Client: One tyrosine stands out on the patch I want to bind: an aromatic ring among lysines, arginines and aspartates, on a TetR/AcrR family transcriptional regulator from Paracoccus. I have a 71-residue minibinder aimed at it, and I want to understand what each change does.
Target sequence, possibly one domain of the protein: MISTAPQSGRPRRTDPDAALETAMKLFWAEGYDGASVARLSQAMGVPKASLYRDHGDKRGLFMAAIDRYARLRVPAVLRVLERPGPPAKVLEGFLLAVIDLGTADPRTPGCLVACVLAEAAGADLGLRQEFRRRLHQMDDAILTCLRRFPPGTLATAPEALAPVVAATARGLMTQARAGEKPIALQSVARTAAMLWCNDPSPSRE
Starting binder: MDRFLTRRERERARNARDRDEREMIDDIVLFAEAGSSGGSMSPEDAEALRERIRGMSIRERREYVRRLMAA

This is the structural model for those sequences.
């Protein structure tokens, strides 16, 4: 063929959205250091040159994966904090949603942020800053939730309790990463919620 | 985080990051070779390019890759 075709011959077998989802899951499953560029390129169906052009390096791709996780996985968990109802039910529900996220797929246990980003952040200032930013976002959501409840319904002030709730959620994700069974994690969630809230006097039959 | 890792664990993370760096540099040299007429570079030219890339920031490497892909 001698005639030239328009320069629209980009491969059609990769969807950028699906490729980023694949990268996110590979980082989640393998960790930052365990996910090589070669493996990422192969799994995503994206040439290494395009990966470098579009994301800079593995770190840039990982940042995009973290952003995707925060946009597409975390909101369902955070929406539980906005539910009406007694604080013990809301907080238990929140921790159960955390557990669901961390155990939904045994190939991707735990949390991309609390487990994978946390481990990667140790030697990388930019990843450490991103980790801190994501922790702060979660902490703010929890504090906002706790401030909705009437005085005396929580075991202590919202400002004191919010870090405890956040630390518990992260601990559950760590245990999920280690392969702990959902039933054991759910028991922790129930106990924690009961300890954090004063017992109301129910009168329903 | 670093305070709780063993010496061997810190060495493994560092080695993995070094592997990522070497892989990126090697890939860019291969991209440059693919763009040159006459086949692969001499070992001397490839090593000189590797040294030059090693001295680049990530932003500079990204821009260099873009130029190679546009050629």
């Amino acid at each position: 063929m001698i005639s030239t075709a328009p320069q629209s011959g980009r491969p059609r077998r990769t969807d950028p959205d699906a490729a980023l989802e694949t990268a996110m899951k590979l980082f989640w499953a393998e960790g930052y250091d365990g996910a090589s560029v070669a493996r990422l390129s192969q799994a995503m169906g994206v040439p290494k040159a395009s990966l470098y052009r579009d994301h800079g390096d593995k770190r840039g791709l990982f940042m995009a994966a973290i952003d995707r996780y925060a946009r597409l996985r975390v909101p369902a968990v955070l929406r539980v904090l906005e539910r009406p109802g007694p604080p013990a039910k809301v907080l238990e529900g929140f921790l159960l949603a955390v557990i669901d996220l961390g155990t939904a797929d045994p190939r991707t246990p735990g949390c991309l942020v609390a487990c994978v980003l946390a481990e990667a952040a140790g030697a990388d200032l930019g990843l450490r800053q991103e980790f801190r930013r994501r922790l702060h976002q979660m902490d703010d959501a929890i504090l906002t939730c706790l401030r909705r409840f009437p005085p005396g319904t929580l075991a202590t002030a919202p400002e004191a309790l919010a870090p405890v709730v956040a630390a518990t959620a992260r601990g559950l994700m760590t245990q999920a990463r280690a392969g702990e069974k959902p039933i054991a994690l759910q028991s922790v969630a129930r106990t924690a919620a009961m300890l954090w809230c004063n017992d109301p006097s129910p009168s329903r039959e | 985080m670093d305070r709780f890792l063993t010496r061997r664990e810190r060495e493994r993370a560092r080695n993995a990051r070094d592997r990522d760096e070497r892989e990126m540099i090697d890939d860019i040299v291969l991209f440059a070779e693919a763009g040159s007429s006459g086949g692969s570079m001499s070992p001397e030219d490839a090593e000189a390019l590797r040294e030059r890339i090693r001295g680049m920031s990530i932003r500079e490497r990204r821009e260099y890759v873009r130029r190679l892909m546009a050629a």

Consultant: That tyrosine is the target's Y52. Around it lie the target's D33, V37, K48, A49, R53, D57 and K58. The binder covers them with its first and third helices. Everything I say about binding or structure is a computed estimate, and only experiments could confirm it.

Client: Start with M24E, in the middle of the binder's helix 1. Does the M24E variant still hold onto the target as well as before?

Consultant: Yes, and even better, by prediction, so it becomes the running best. M24 packs against the target's Y52 and D57, while E24 sits near D57 with the same negative charge. That contact doesn't explain the gain. The modelled pose shifts, though: the binder's R19 reaches the target's S36 and E23 gains contact with A38, while R17 loses its contacts with Y32 and D33. Perhaps the new pose simply suits the neighbours better.

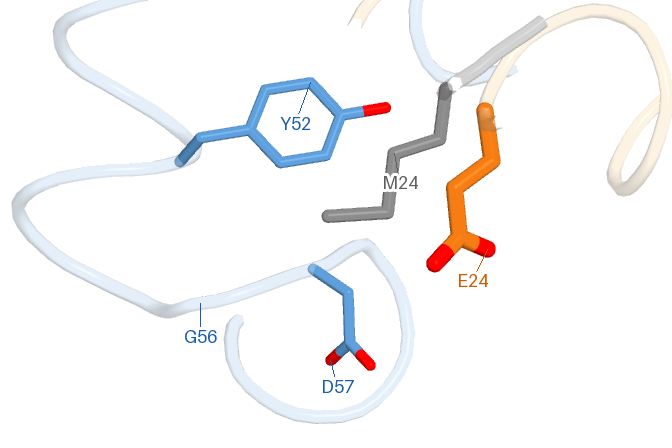
Close-up of M24E with the target's Y52, G56 and D57; the old side chain is gray, the new one orange and the target's residues blue. Here and below, any dashes link polar atoms that lie close in one sampled model; some don't hold up in repeat predictions, and the text doesn't count them.

Client: Next, D26E and G35A in helix 1, with E47Q in helix 2. What would you expect if these were applied together and tested against the target?

Consultant: Expect much weaker binding, likely; the running best stays. None of the three original residues steadily touches the target, and with all three changed the model no longer settles on a way for the chains to dock. The contacts offer no reason. The cause may lie within the binder itself, but nothing here shows which change matters.

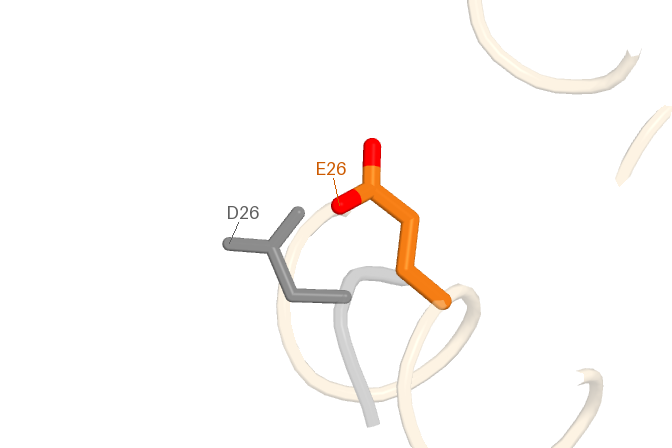
Close-up of D26E, with no target residue near enough to be drawn.

Client: Then A13R and F31K in helix 1, plus M69Q in helix 3. What's the effect on binding to the target?

Consultant: Negative, and strongly so, in the predictions; the design is set aside. In the running best, F31 packs on the target's K48, A49 and Y52, and M69 on A49 and R53, while A13 lies at the edge of D33. The variant has no dependable docked pose. A likely contributor is F31K, which swaps an aromatic ring for a positive charge beside the target's own K48, but the three changes come together.

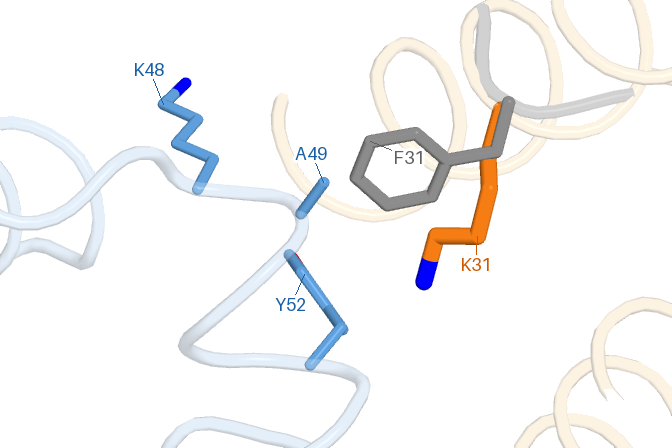
Close-up of F31K, laid onto the earlier design's pose, with the target's K48, A49 and Y52.

Client: Now A13S and D18R in helix 1, with M69F in helix 3. Does this variant still hold onto the target as well as before?

Consultant: Yes, and better, the model suggests, so all three changes join the running best. S13 now hydrogen-bonds to the target's D33, where A13 had little to offer. F69 covers the same A49 and R53 as M69 did, and R18, like D18, touches nothing on the target. The new polar contact at D33 may help, though the credit can't be divided among the three.

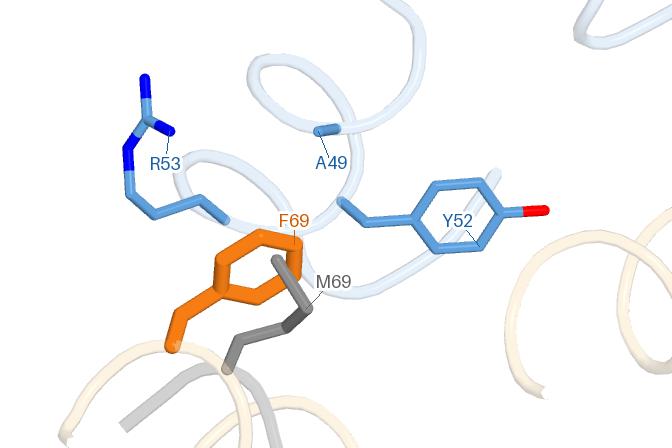
Close-up of M69F with the target's A49, Y52 and R53.

Client: What would you expect if R17L, R62Q and F69D were applied to the binder and then tested?

Consultant: Expect far weaker binding, probably, so the running best is unchanged. L17 still packs on the target's A123. R62, in helix 3, gives up its salt bridge with the target's D57; Q62 instead hydrogen-bonds to the backbone of R53. D69 trades hydrophobic cover for a salt bridge with R53. The pose also moves, and S13 loses its bond to D33. The lost charge pairing at D57 is one plausible reason among several.

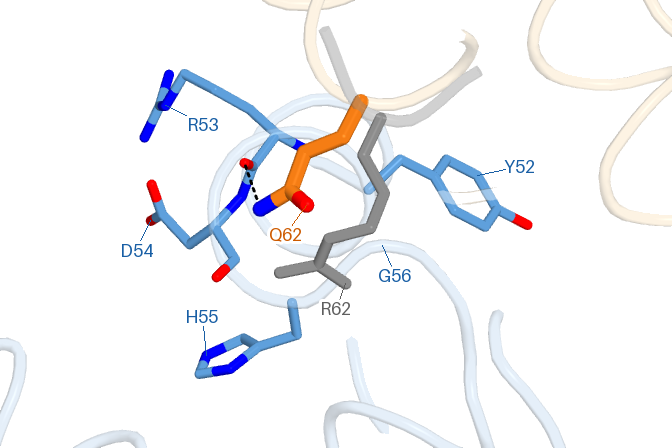
Close-up of R62Q, the old binder laid onto the new pose, with the target's Y52, R53, D54, H55 and G56.

Client: And M1F at the binder's first residue, R17Y in helix 1 and F69I in helix 3? The effect?

Consultant: Negative, by a wide margin, as computed; nothing is carried forward. I69 still packs on the target's A49 and R53. Y17 leaves A123 for D124, and F1 has no steady contact. Meanwhile the pose shifts, S13 loses D33 and D20 no longer packs on K58. The bulkier ring at 17 may push the helix out of place, but the bundle doesn't isolate it.

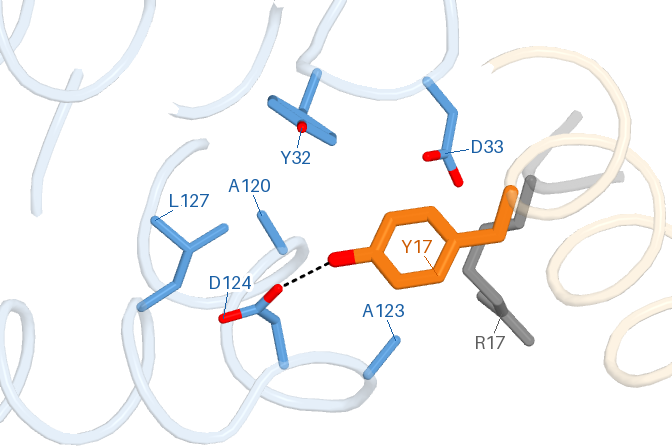
Close-up of R17Y with the target's Y32, D33, A120, A123, D124 and L127.

Client: R22Q is a single change in helix 1. Does the variant still hold onto the target as well as before?

Consultant: Yes, just as well, according to the predictions, and with no gain the running best stays as it is. Neither R22 nor Q22 touches the target, so losing that positive charge probably matters little. F69 picks up a contact with the target's Y52 in this model, without any visible benefit.

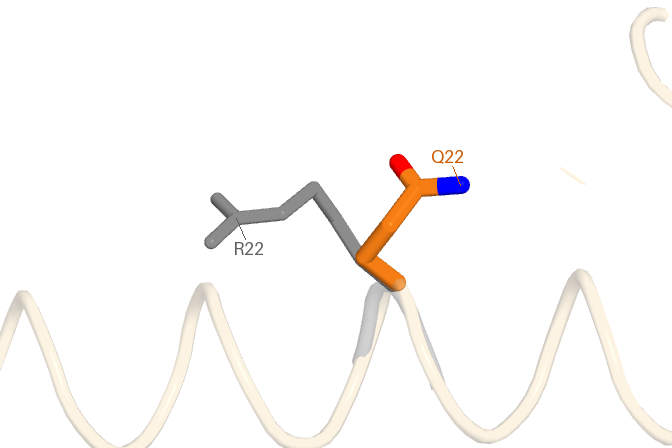
Close-up of R22Q, with no target residue near enough to be drawn.

Client: D2N near the start of helix 1, F31M further along it, and I58T in helix 3. What would you expect?

Consultant: Expect stronger binding, probably, and all three changes are kept in the running best. F31 touches the target's K48, A49 and Y52; M31 keeps the last two. N2 has no steady contact, and T58, like I58, only grazes D57. F69 now also reaches Y52. So a flexible hydrophobic side chain appears to serve at 31, though the gain belongs to the set.

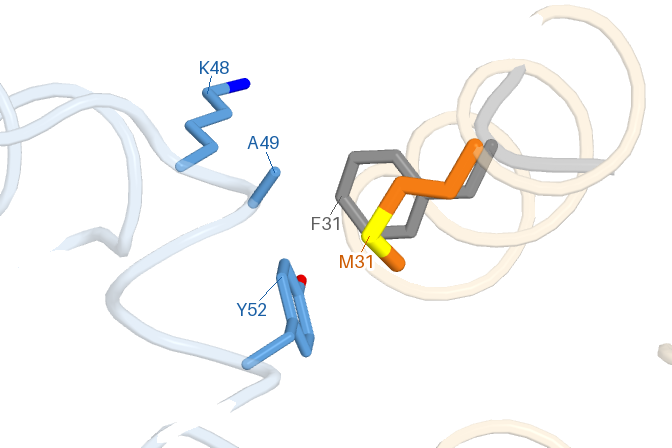
Close-up of F31M with the target's K48, A49 and Y52.

Client: N15R in helix 1, G55R in helix 2 and R59E in helix 3, then. What's the effect on binding?

Consultant: Neutral, in the model's estimate, so the running best stands. None of the three positions has a steady contact with the target, before or after. Even with charges added or reversed, they probably sit too far from the interface to count.

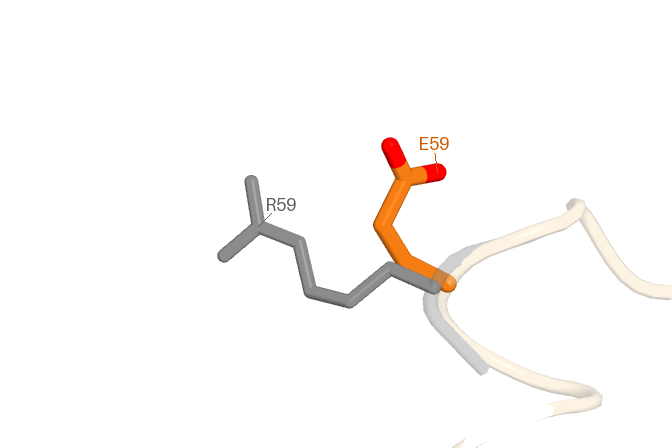
Close-up of R59E, with no target residue near enough to be drawn.

Client: What about D27S and M31I in helix 1, with V65E in helix 3? Does this variant still hold on as well?

Consultant: No, far less well, by prediction, and the running best remains. D27 forms a salt bridge with the target's K48 and a hydrogen bond with Y52, while M31 and V65 both pack on Y52. With all three changed, no trustworthy complex emerges. Serine can't replace the charge that pairs with K48, and E65 puts a charge where a hydrophobic side chain met the tyrosine; either could hurt.

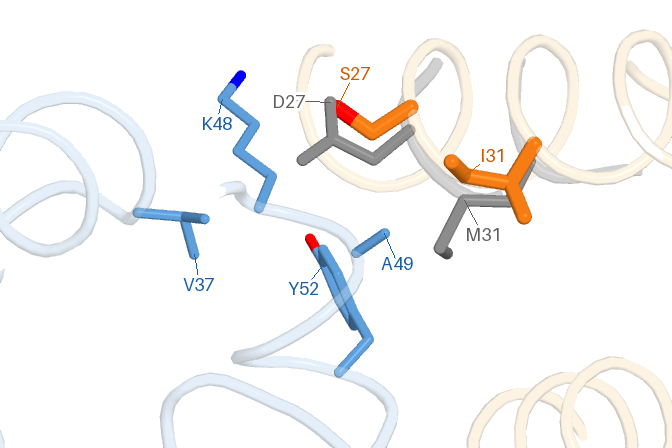
Close-up of D27S and M31I, laid onto the earlier design's pose, with the target's V37, K48, A49 and Y52.

Client: Next, R3P, E21D and D26E, all in helix 1. What would you expect from a test?

Consultant: Expect roughly unchanged binding, so the running best holds its place. These residues have no steady contact with the target in either version. E21D and D26E also keep their charge. D26E was in the earlier set with G35A and E47Q, so it seems less likely to have caused that failure alone.

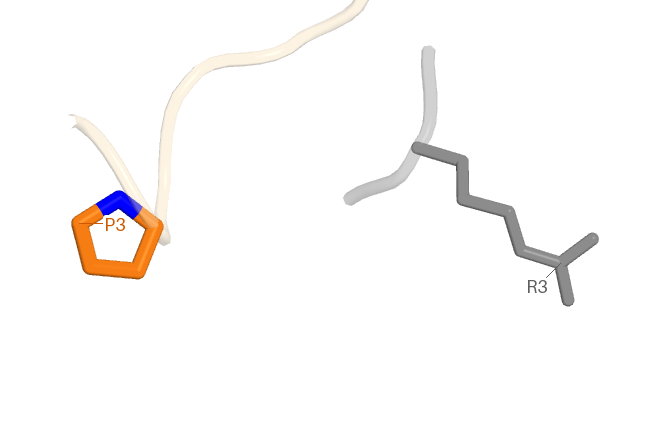
Close-up of R3P, the old binder laid onto the new pose, with no target residue near enough to be drawn.

Client: S13R, A16V and R19K, again all in helix 1. The effect?

Consultant: Negative, and severely, as modelled; the changes are dropped. S13 and R19 both hydrogen-bond to the target's D33, R19 through its backbone, and R19 also packs on S36. R13 turns to a salt bridge with E119, and K19 makes no steady contact. V16 still packs on D33. R17 gains a salt bridge with D33, which evidently doesn't compensate. Losing R19's contacts may be part of the cost.

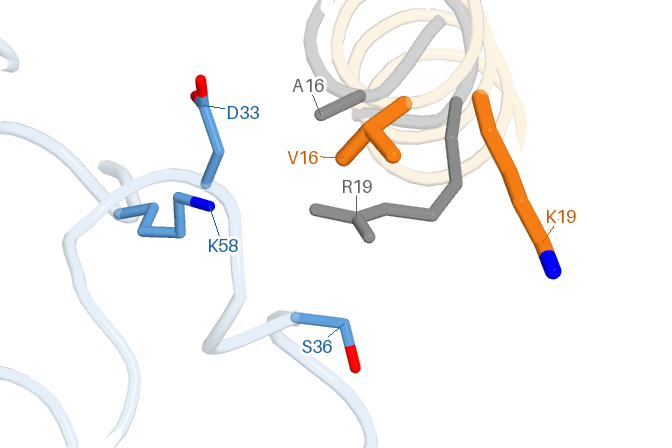
Close-up of R19K and A16V with the target's D33, S36 and K58.

Client: R62Y on its own, in helix 3. Does the variant still hold onto the target as well as before?

Consultant: No, far less well, the predictions say, and the running best keeps R62. That arginine packs on the target's D57 and forms a salt bridge with it, despite the like charge of the target's R59 nearby. Tyrosine can't supply the positive charge, and the model finds no reliable pose. As this is a single change, the predicted loss is due to it.

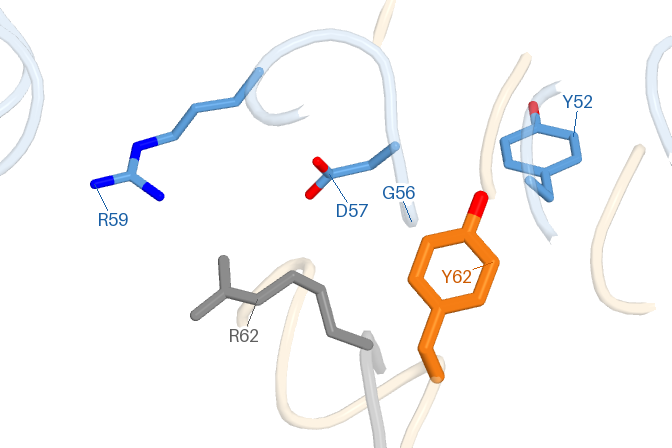
Close-up of R62Y with the target's Y52, G56, D57 and R59.

Client: A16S, R19E and E24R in helix 1. What would you expect if they were applied together?

Consultant: Expect much weaker binding, likely, so the running best is untouched. A16 packs on the target's D33, R19 bonds to that residue's backbone and packs on S36, and E24 lies near D57. The changed binder has no well-defined docking. R19E places a negative charge near D33, a plausible source of repulsion, but it can't be separated from the others.

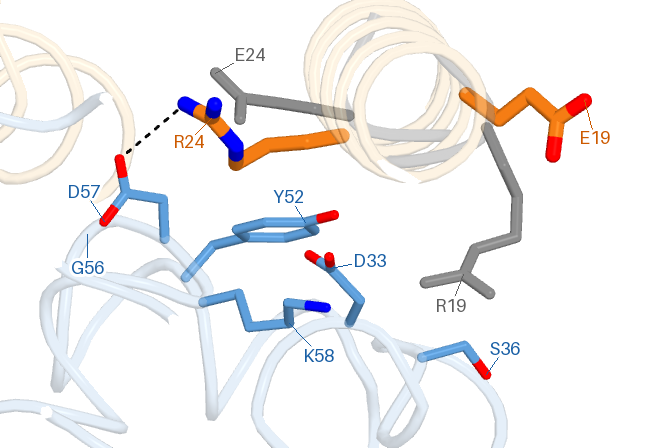
Close-up of E24R and R19E with the target's D33, S36, Y52, G56, D57 and K58.

Client: And S13N and E24K in helix 1, with F69L in helix 3? The effect?

Consultant: Negative, again heavily, by computation, and none of it is adopted. K24 does form a salt bridge with the target's D57, and R17 gains one with D33. But N13 bonds to E119 instead of D33, L69 loses A49, and V65 loses Y52. The smaller, non-aromatic side chain at 69 may cover the surface less well, though the set hides each share.

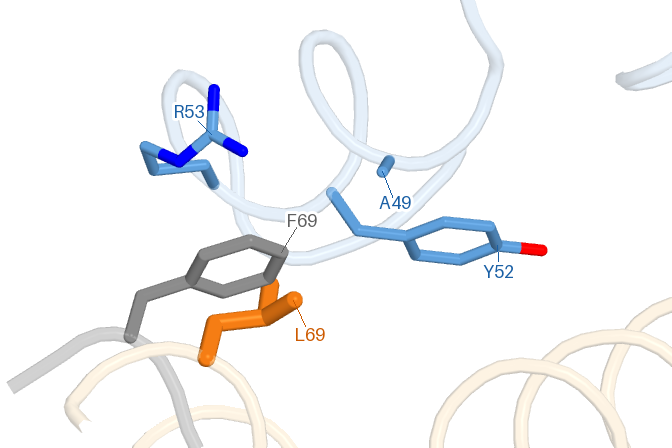
Close-up of F69L with the target's A49, Y52 and R53.

Client: So which design comes out on top?

Consultant: The one carrying D2N, A13S, D18R, M24E, F31M, I58T and M69F. It is predicted to bind far better than the start, with a confidently modelled interface.
Final binder: MNRFLTRRERERSRNARRRDEREEIDDIVLMAEAGSSGGSMSPEDAEALRERIRGMSTRERREYVRRLFAA

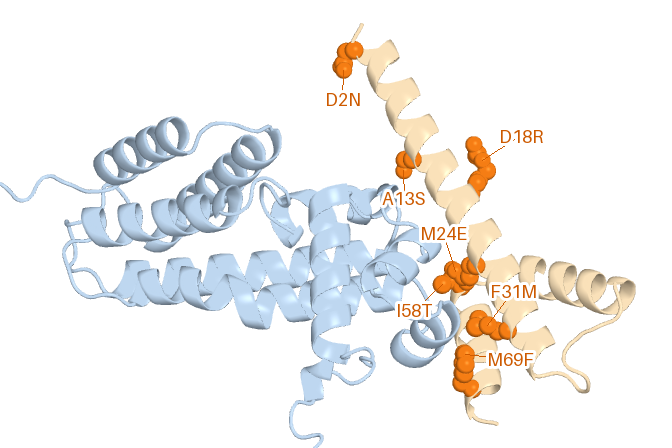
The whole final complex, target pale blue and binder pale orange, with the side chains that differ from the start as orange spheres.

Client: What does this target want from a binder?

Consultant: The predictions favor a hydrophobic center framed by matched charges. Around the target's Y52, A49 and R53, they favor methionine at 31, phenylalanine at 69 and valine at 65. Polar or charged replacements there appear only in failing sets, as do isoleucine at 31 and isoleucine or leucine at 69.

For charge, keep R62 against the target's D57: tyrosine fails there alone, and glutamine fails in company. D27 and E23 pair with K48, and D20 with K58; of these, only D27 was altered, in a failing set. Near D33, a small serine at 13, A16 and R19 look best kept, as does R17 beside A123, though every change tested there came with others.

E24 is the caution. It beats methionine on its own despite facing D57, and the sets giving it a positive charge fail, so a new salt bridge doesn't guarantee a gain. Positions without target contact, such as 3, 15, 21, 22, 26, 55 and 59, tolerate the changes tried, but the set with G35A and E47Q warns that distance from the target is no guarantee of safety.